# Side-chain replacements in a minibinder against an HMA domain

A histidine set between two cysteines marks this site on the target, an HMA domain-containing protein from Pseudomonadota.

Target sequence: MIAFEVNDMTCGHCAGAITEALKAVDNHAKFTVDPARHLVTIESTDVDPNKLRDAIADAGYTPVRVEDATANACTQAKSCCGQQQ

Starting minibinder, 92 residues: SNNNLSKISPTMLRNFRRDFETYVELLRRLRQSPSPEIRAEAEALRDHLKMQAGKMAVYDPKLMELYRELMKHEERAPEIMREFIRVAKRLQ

Predicted starting complex, target first:
């Protein structure tokens, strides 16, 4: 699973444009685009994460590769993986 | 035919033009019949277009001037954005 934070994804038109750009790179992968969380996740892909990032950037957005949502879901006090929470 | 060194991506400009055409159509519909739902959609799309214009404006002084005018004169957004697109296409 590959994940990007896209903080300039602020409306539904953004999600469509990002999805279109990612499908142009790999139309067999599963994409989840969540504007509320500014999060894009890609599953079932063999494509280089840098190519996926470049596709989002080429569409006009600012992707930042993030570690899986489990690590980011742990708020500093828990010290556990967010996946089990 | 290596296009990867352009200052403004053809994909980004194409998406901007498509969203602008949608925005103009929403405004046309609002002039014919008031709708709070269509007005909310048009305002969200206008704000999106302003943000994308800001990203493109960093590459050219003429675009930056138009972007600043857009931020000051939102009521003239369709005219300003149309000129913005015309200038941006010349940079392709």
């Amino acid at each position: 699973m590959i994940a990007f934070e896209v903080n300039d994804m602020t409306c539904g038109h953004c999600a469509g444009a990002i999805t279109e750009a990612l499908k142009a790179v790999d139309n067999h992968a599963k994409f989840t685009v969540d504007p509320a969380r500014h999060l894009v996740t890609i599953e079932s892909t063999d494509v280089d994460p840098n190519k996926l990032r470049d596709a989002i950037a080429d569409a006009g957005y600012t992707p930042v590769r993030v570690e899986d949502a489990t690590a980011n879901a742990c708020t500093q006090a828990k010290s556990c993986c967010g996946q089990q929470q | 035919s290596n296009n990867n060194l352009s200052k403004i991506s053809p994909t980004m400009l194409r998406n901007f033009r498509r969203d602008f055409e949608t925005y103009v159509e929403l405004l046309r519909r609002l002039r014919q019949s008031p709708s709070p739902e269509i007005r909310a959609e048009a305002e969200a799309l206008r704000d999106h277009l302003k943000m994308q214009a800001g990203k493109m404006a960093v590459y050219d002084p003429k675009l930056m001037e138009l972007y600043r005018e857009l931020m000051k004169h939102e009521e003239r957004a369709p005219e300003i954005m149309r000129e913005f697109i015309r200038v941006a296409k010349r940079l392709q």

All structures and binding outcomes here were computed, and none was measured.

Target H13 lay in a helix beside C14, with C11 in the adjoining loop. The binder's second helix met them through L45 and H48, and reached target D8 and G60 through M51, Q52 and K55. Binder S9, T11 and M12 lined target D58 to G60, while binder R18 paired with target E20.

## Variant 1

S33A, H48D, R68M and E74P together were predicted to destabilize the complex. Of these binder positions, only H48 in helix 2 had steadily touched the target, resting against C11, C14 and Y61. The variant could not be placed reliably, so any reason is an inference: a carboxylate may be costly to bury among sulfur atoms and an aromatic ring. The starting design remained the current lead.

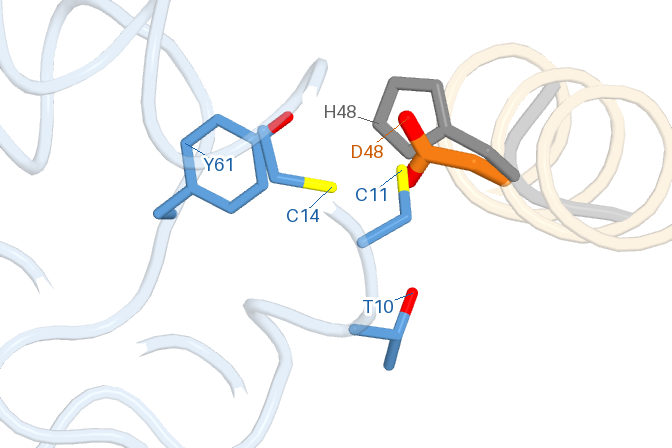
Binder H48D near target T10, C11, C14 and Y61, with the old side chain gray, the new one orange and target residues blue. Each close-up shows one of several predicted models, with close polar atoms joined by dashes; a bond that most other predictions lack is treated as absent in the text.

## Variant 2

With N15L, D19F and H48S, the modelled grip on the target was much looser than before. In binder helix 1, N15 had grazed target A17, E20 and A59, and D19 had grazed H13. Both became hydrophobic while position 48 lost its ring. No dependable pose emerged to show which replacement, or which combination, was responsible.

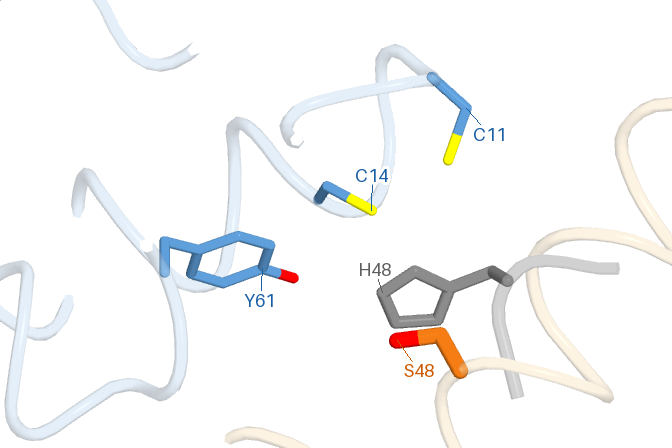
Binder H48S beside target C11, C14 and Y61.

## Variant 3

When S9H, E41H and K55H entered the current lead, predicted binding declined sharply. Binder S9, in a loop, had hydrogen-bonded to the side chain and backbone of target D58, and E41 had brushed target H13. Binder K55 had formed a salt bridge with target D8 and a hydrogen bond to the G60 backbone. The new geometry was uncertain, but histidine, shorter than lysine and mostly neutral, probably could not do both jobs.

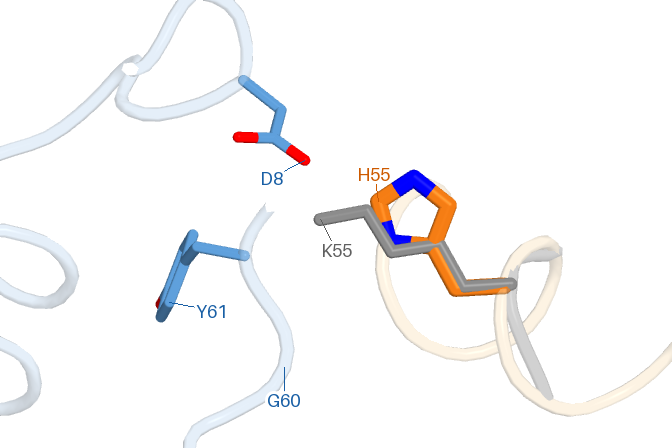
Binder K55H laid onto the earlier pose, with target D8, G60 and Y61.

## Variant 4

Adding M12R, R18L, H48S and H73N was expected to make binding much weaker. In binder helix 1, M12 had covered target A59 and G60, and R18 had formed a salt bridge with target E20. Leucine cannot supply that charge, and arginine may fit poorly over alanine and glycine. Without a trustworthy pose, neither idea could be separated from the accompanying replacements.

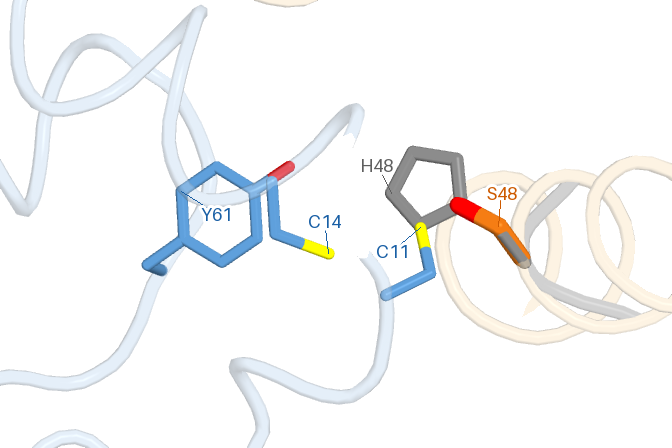
Binder H48S superimposed on the earlier pose, near target C11, C14 and Y61.

## Variant 5

The computed grip of the L5S, T11L, R31K and E69K variant loosened. Only binder T11, in helix 1, had made steady contact, hydrogen-bonding to target D58 and lying against D58 and A59. Loss of its hydroxyl was a plausible cause, although the variant's placement was unresolved.

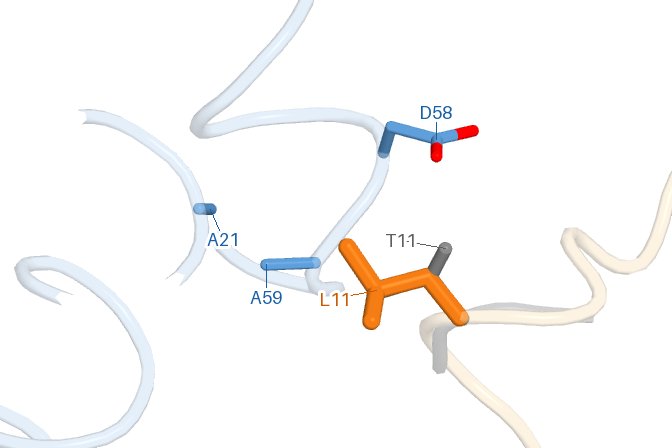
Binder T11L with target A21, D58 and A59.

## Variant 6

The predicted outcome of Q32E, R68M, K72E and E75D was a less stable complex. None of these binder positions had consistently touched the target, and the variant had no reliable pose, so contacts did not explain the result. A more negative binder might be less suited to a site bearing D8, E20 and D58.

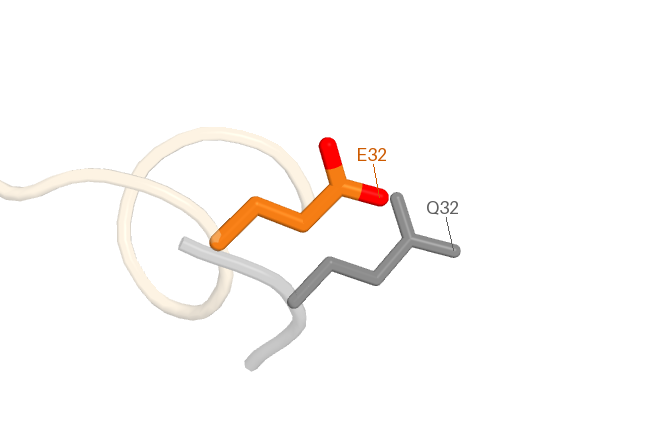
Binder Q32E, with no target residue close enough to be drawn.

## Variant 7

With T11L, M12H, H48W and K55H, the modelled grip was looser than the current lead's. The binder gave up the hydroxyl facing target D58, the methionine over A59 and G60, and the lysine paired with D8, and took on a larger ring where H48 had met the cysteines. Any of these could have contributed, and the new contacts could not be assigned.

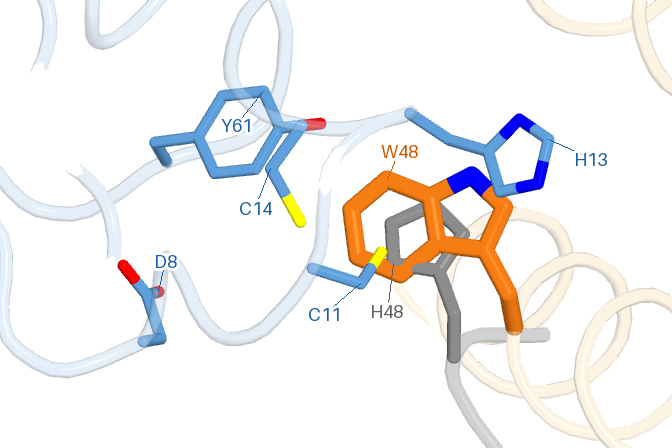
Binder H48W among target D8, C11, H13, C14 and Y61.

## Variant 8

When S9N, L45S, H48I and Q52M were introduced, computed binding fell steeply. In helix 2, binder L45 had leaned on target H13, and Q52 had hydrogen-bonded to the target G60 backbone. Serine offers little surface to a ring, and methionine lacks glutamine's amide donor. Those losses may have mattered, but no convincing bound arrangement was available to check.

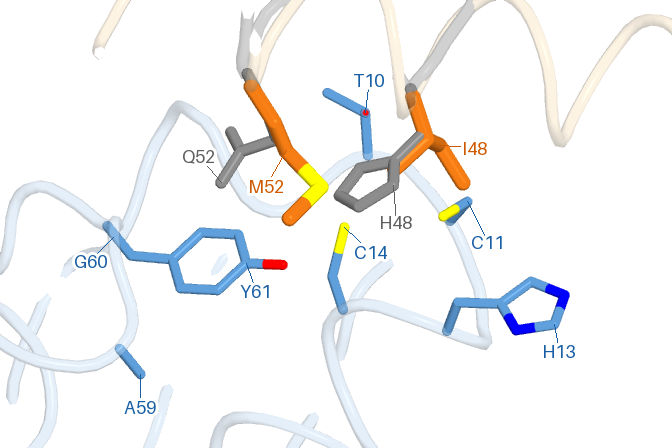
Binder H48I and Q52M laid onto the earlier pose, with target residues including C11, C14, G60 and Y61.

## Variant 9

Adding D19F, K50M and K89A was expected to make binding much tighter. Binder D19 had only skimmed target H13, whereas F19 reached from helix 1 to pack against H13 and C14. Binder H48 also gained a hydrogen bond to target T10. Positions 50 and 89 had no steady target contact before or after.

An uncharged aromatic face suits a histidine ring and a cysteine sulfur, making F19 the likeliest contributor. It was not tested alone, however, and had not rescued variant 2. All three replacements were carried forward in the new current lead.

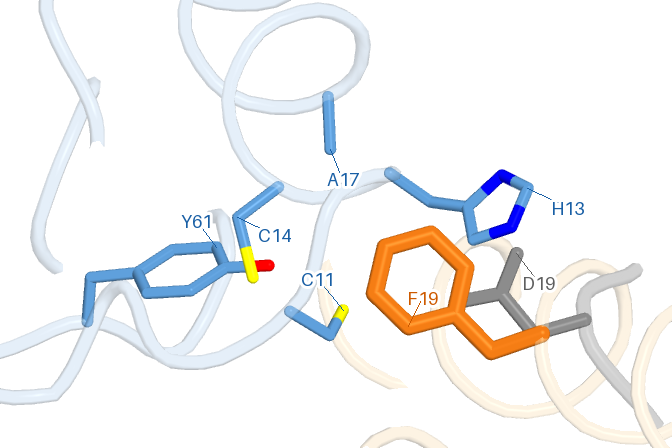
Binder D19F with target C11, H13, C14, A17 and Y61.

## Variant 10

The predicted grip of the T11K, M51R and K55R variant loosened greatly. Binder T11 had hydrogen-bonded to target D58, while M51 lay against target D8 and K55 paired with its charge. More positive charge might seem suited to these aspartates, so the result suggested that side-chain size and geometry also mattered. The pose was too uncertain to say more.

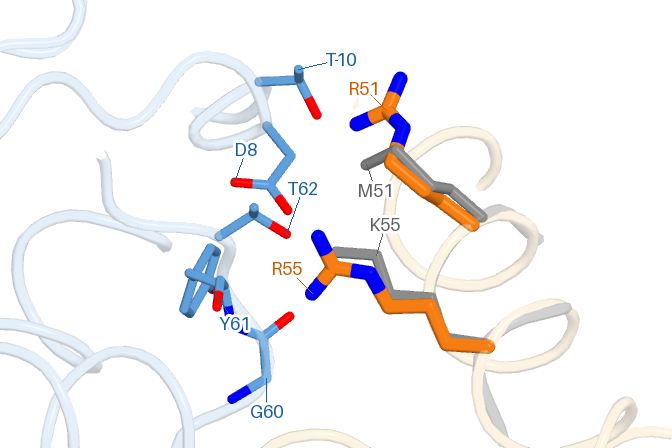
Binder K55R and M51R overlaid on the earlier pose, with target D8, T10, G60, Y61 and T62.

## Variant 11

F19H, E41L and A44L were computed to destabilize the complex severely. In the current lead, binder F19 covered target H13 and C14, E41 hydrogen-bonded to H13, and A44 just reached C11. The variant found no settled placement. A more polar ring, a lost hydrogen bond and crowding near the cysteine were all possible causes.

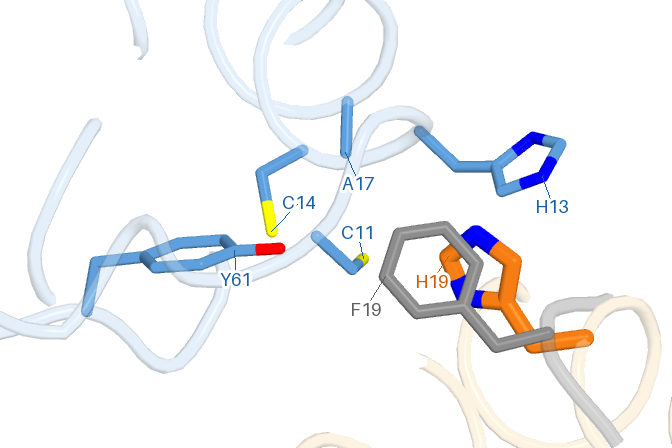
Binder F19H laid onto the earlier pose, near target C11, H13, C14, A17 and Y61.

## Variant 12

With M12R, F19D and M50R, the modelled grip was far looser than before. Returning binder position 19 to aspartate removed the ring that had covered target H13 and C14, which may have been costly. Yet arginine also replaced the methionine over target A59 and G60, as in variant 4, and no reliable structure distinguished the effects.

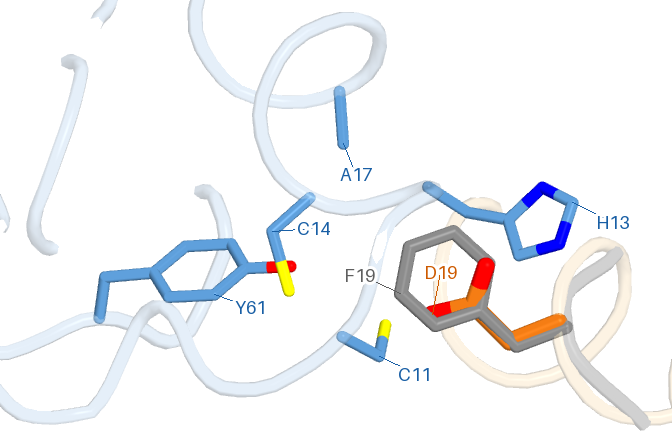
Binder F19D superimposed on the earlier pose, with target C11, H13, C14, A17 and Y61.

## Variant 13

When M12R, R18L, T22I and H48S entered the current lead, predicted binding declined sharply. Binder T22 had made only glancing contact with target H13. The other replacements repeated most of variant 4, again removing the charge that paired with target E20. The new contacts were unknown, but having F19 in the binder was evidently not enough to offset this set.

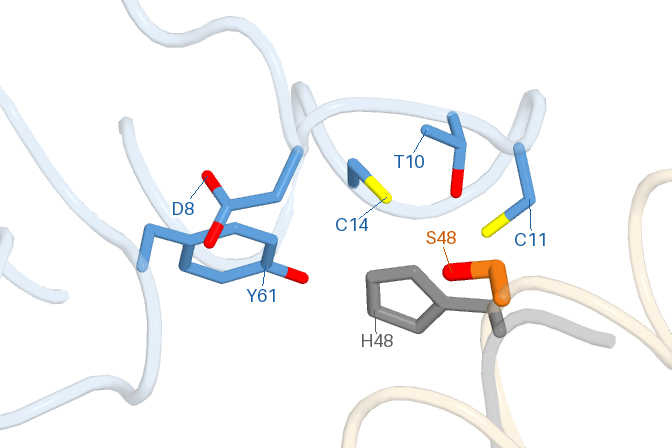
Binder H48S overlaid on the earlier pose, beside target D8, T10, C11, C14 and Y61.

## Variant 14

Adding N15W, L45T, H48I and Q52I was expected to weaken binding greatly. In the current lead, binder N15 and Q52 hydrogen-bonded to the target backbone at A59 and G60, respectively. Tryptophan may have been too bulky, and isoleucine has no side-chain donor. As in variant 8, the leucine against target H13 became smaller and polar, and the binder could not be placed with confidence.

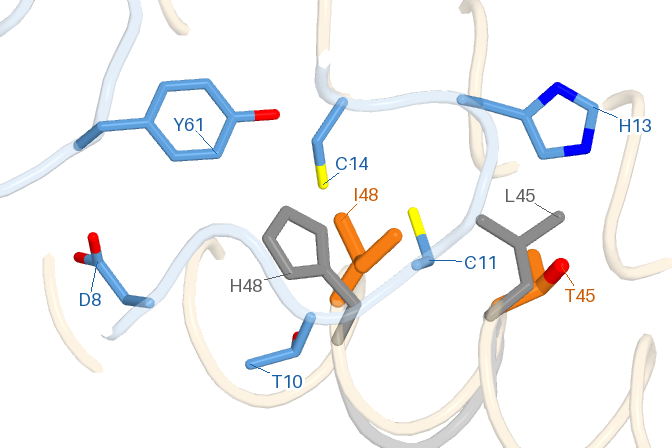
Binder H48I and L45T laid onto the earlier pose, with target residues including C11, H13, C14 and Y61.

## Variant 15

The computed grip of the M12Q, N15L, H48S and M71R variant tightened. Binder Q12 still covered target A59 and G60, though without M12's backbone hydrogen bond to D58. Binder L15 traded a hydrogen bond for packing against target A17 and A59, whose methyl groups suit leucine. Binder S48 only grazed target C14 and Y61, giving up histidine's packing and its hydrogen bonds to T10 and Y61, and R71 made no steady contact.

Elsewhere, binder A44 settled against target C11, and K55 gained a hydrogen bond to target T62, suggesting that helix 2 had adjusted its seating. All four replacements were carried forward.

Context seemed decisive. N15L, D19F and H48S had fared very poorly together in variant 2, which differed from this design only at binder positions 12, 50, 71 and 89. The contacts did not explain that reversal.

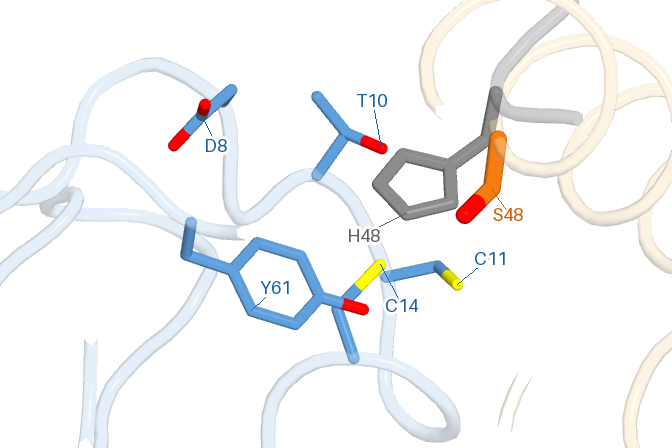
Binder H48S with target D8, T10, C11, C14 and Y61.

## Variant 16

T11S, F19Y, L45Y and M51R were predicted to destabilize the complex strongly. Binder F19 had covered target H13, C14 and A17, with L45 also against H13. Tyrosines may have crowded this patch or buried unpaired hydroxyls, although no dependable pose showed it. The binder also lost T11's methyl group near target D58 and A59, and repeated variant 10's arginine near target D8.

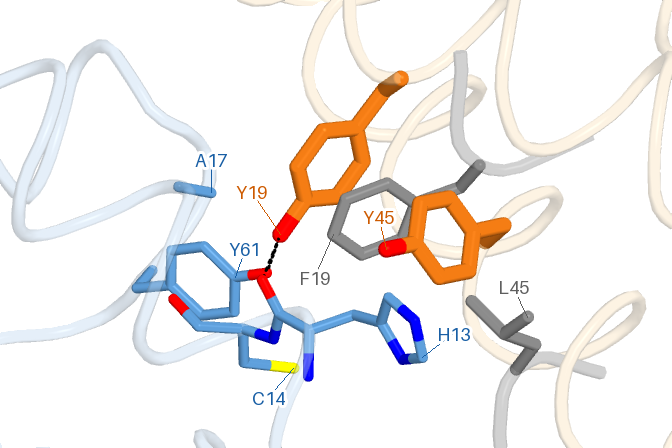
Binder F19Y and L45Y near target H13, C14, A17 and Y61.

## The final design and what the target favors

Variant 15 was the best design overall, with a confidently modelled interface and much stronger predicted binding than the start. It carried M12Q, N15L, D19F, H48S, K50M, M71R and K89A.

Final sequence: SNNNLSKISPTQLRLFRRFFETYVELLRRLRQSPSPEIRAEAEALRDSLMMQAGKMAVYDPKLMELYRELRKHEERAPEIMREFIRVAARLQ

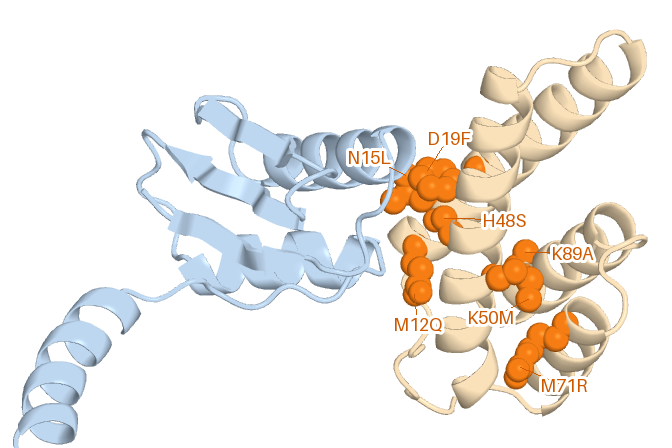
The final complex, with the target pale blue, the binder pale orange and side chains that differ from the start as orange spheres.

Because replacements always came in groups, preferences at single positions remain inferences. The predictions favor a largely nonpolar cover around target H13 and the cysteines: phenylalanine at binder position 19, leucine at 45, a small alanine at 44, and leucine at 15 over target A17 and A59. Histidine or serine served at binder position 48, and methionine or glutamine at 12, depending on the surrounding sequence.

Around that patch, they favor keeping the polar partners. Binder S9 and T11 offer hydroxyls to target D58, R18 pairs with target E20, and E41 hydrogen-bonds to target H13. Binder Q52 and K55 reach the target G60 backbone, with K55 also engaging target D8 and T62 and an uncharged M51 resting against D8.

The predictions disfavor combinations that put polar side chains at binder positions 19 or 45, place arginine at 12 or 51, or remove those polar partners. They also caution against discarding a replacement because it once appeared in a losing combination.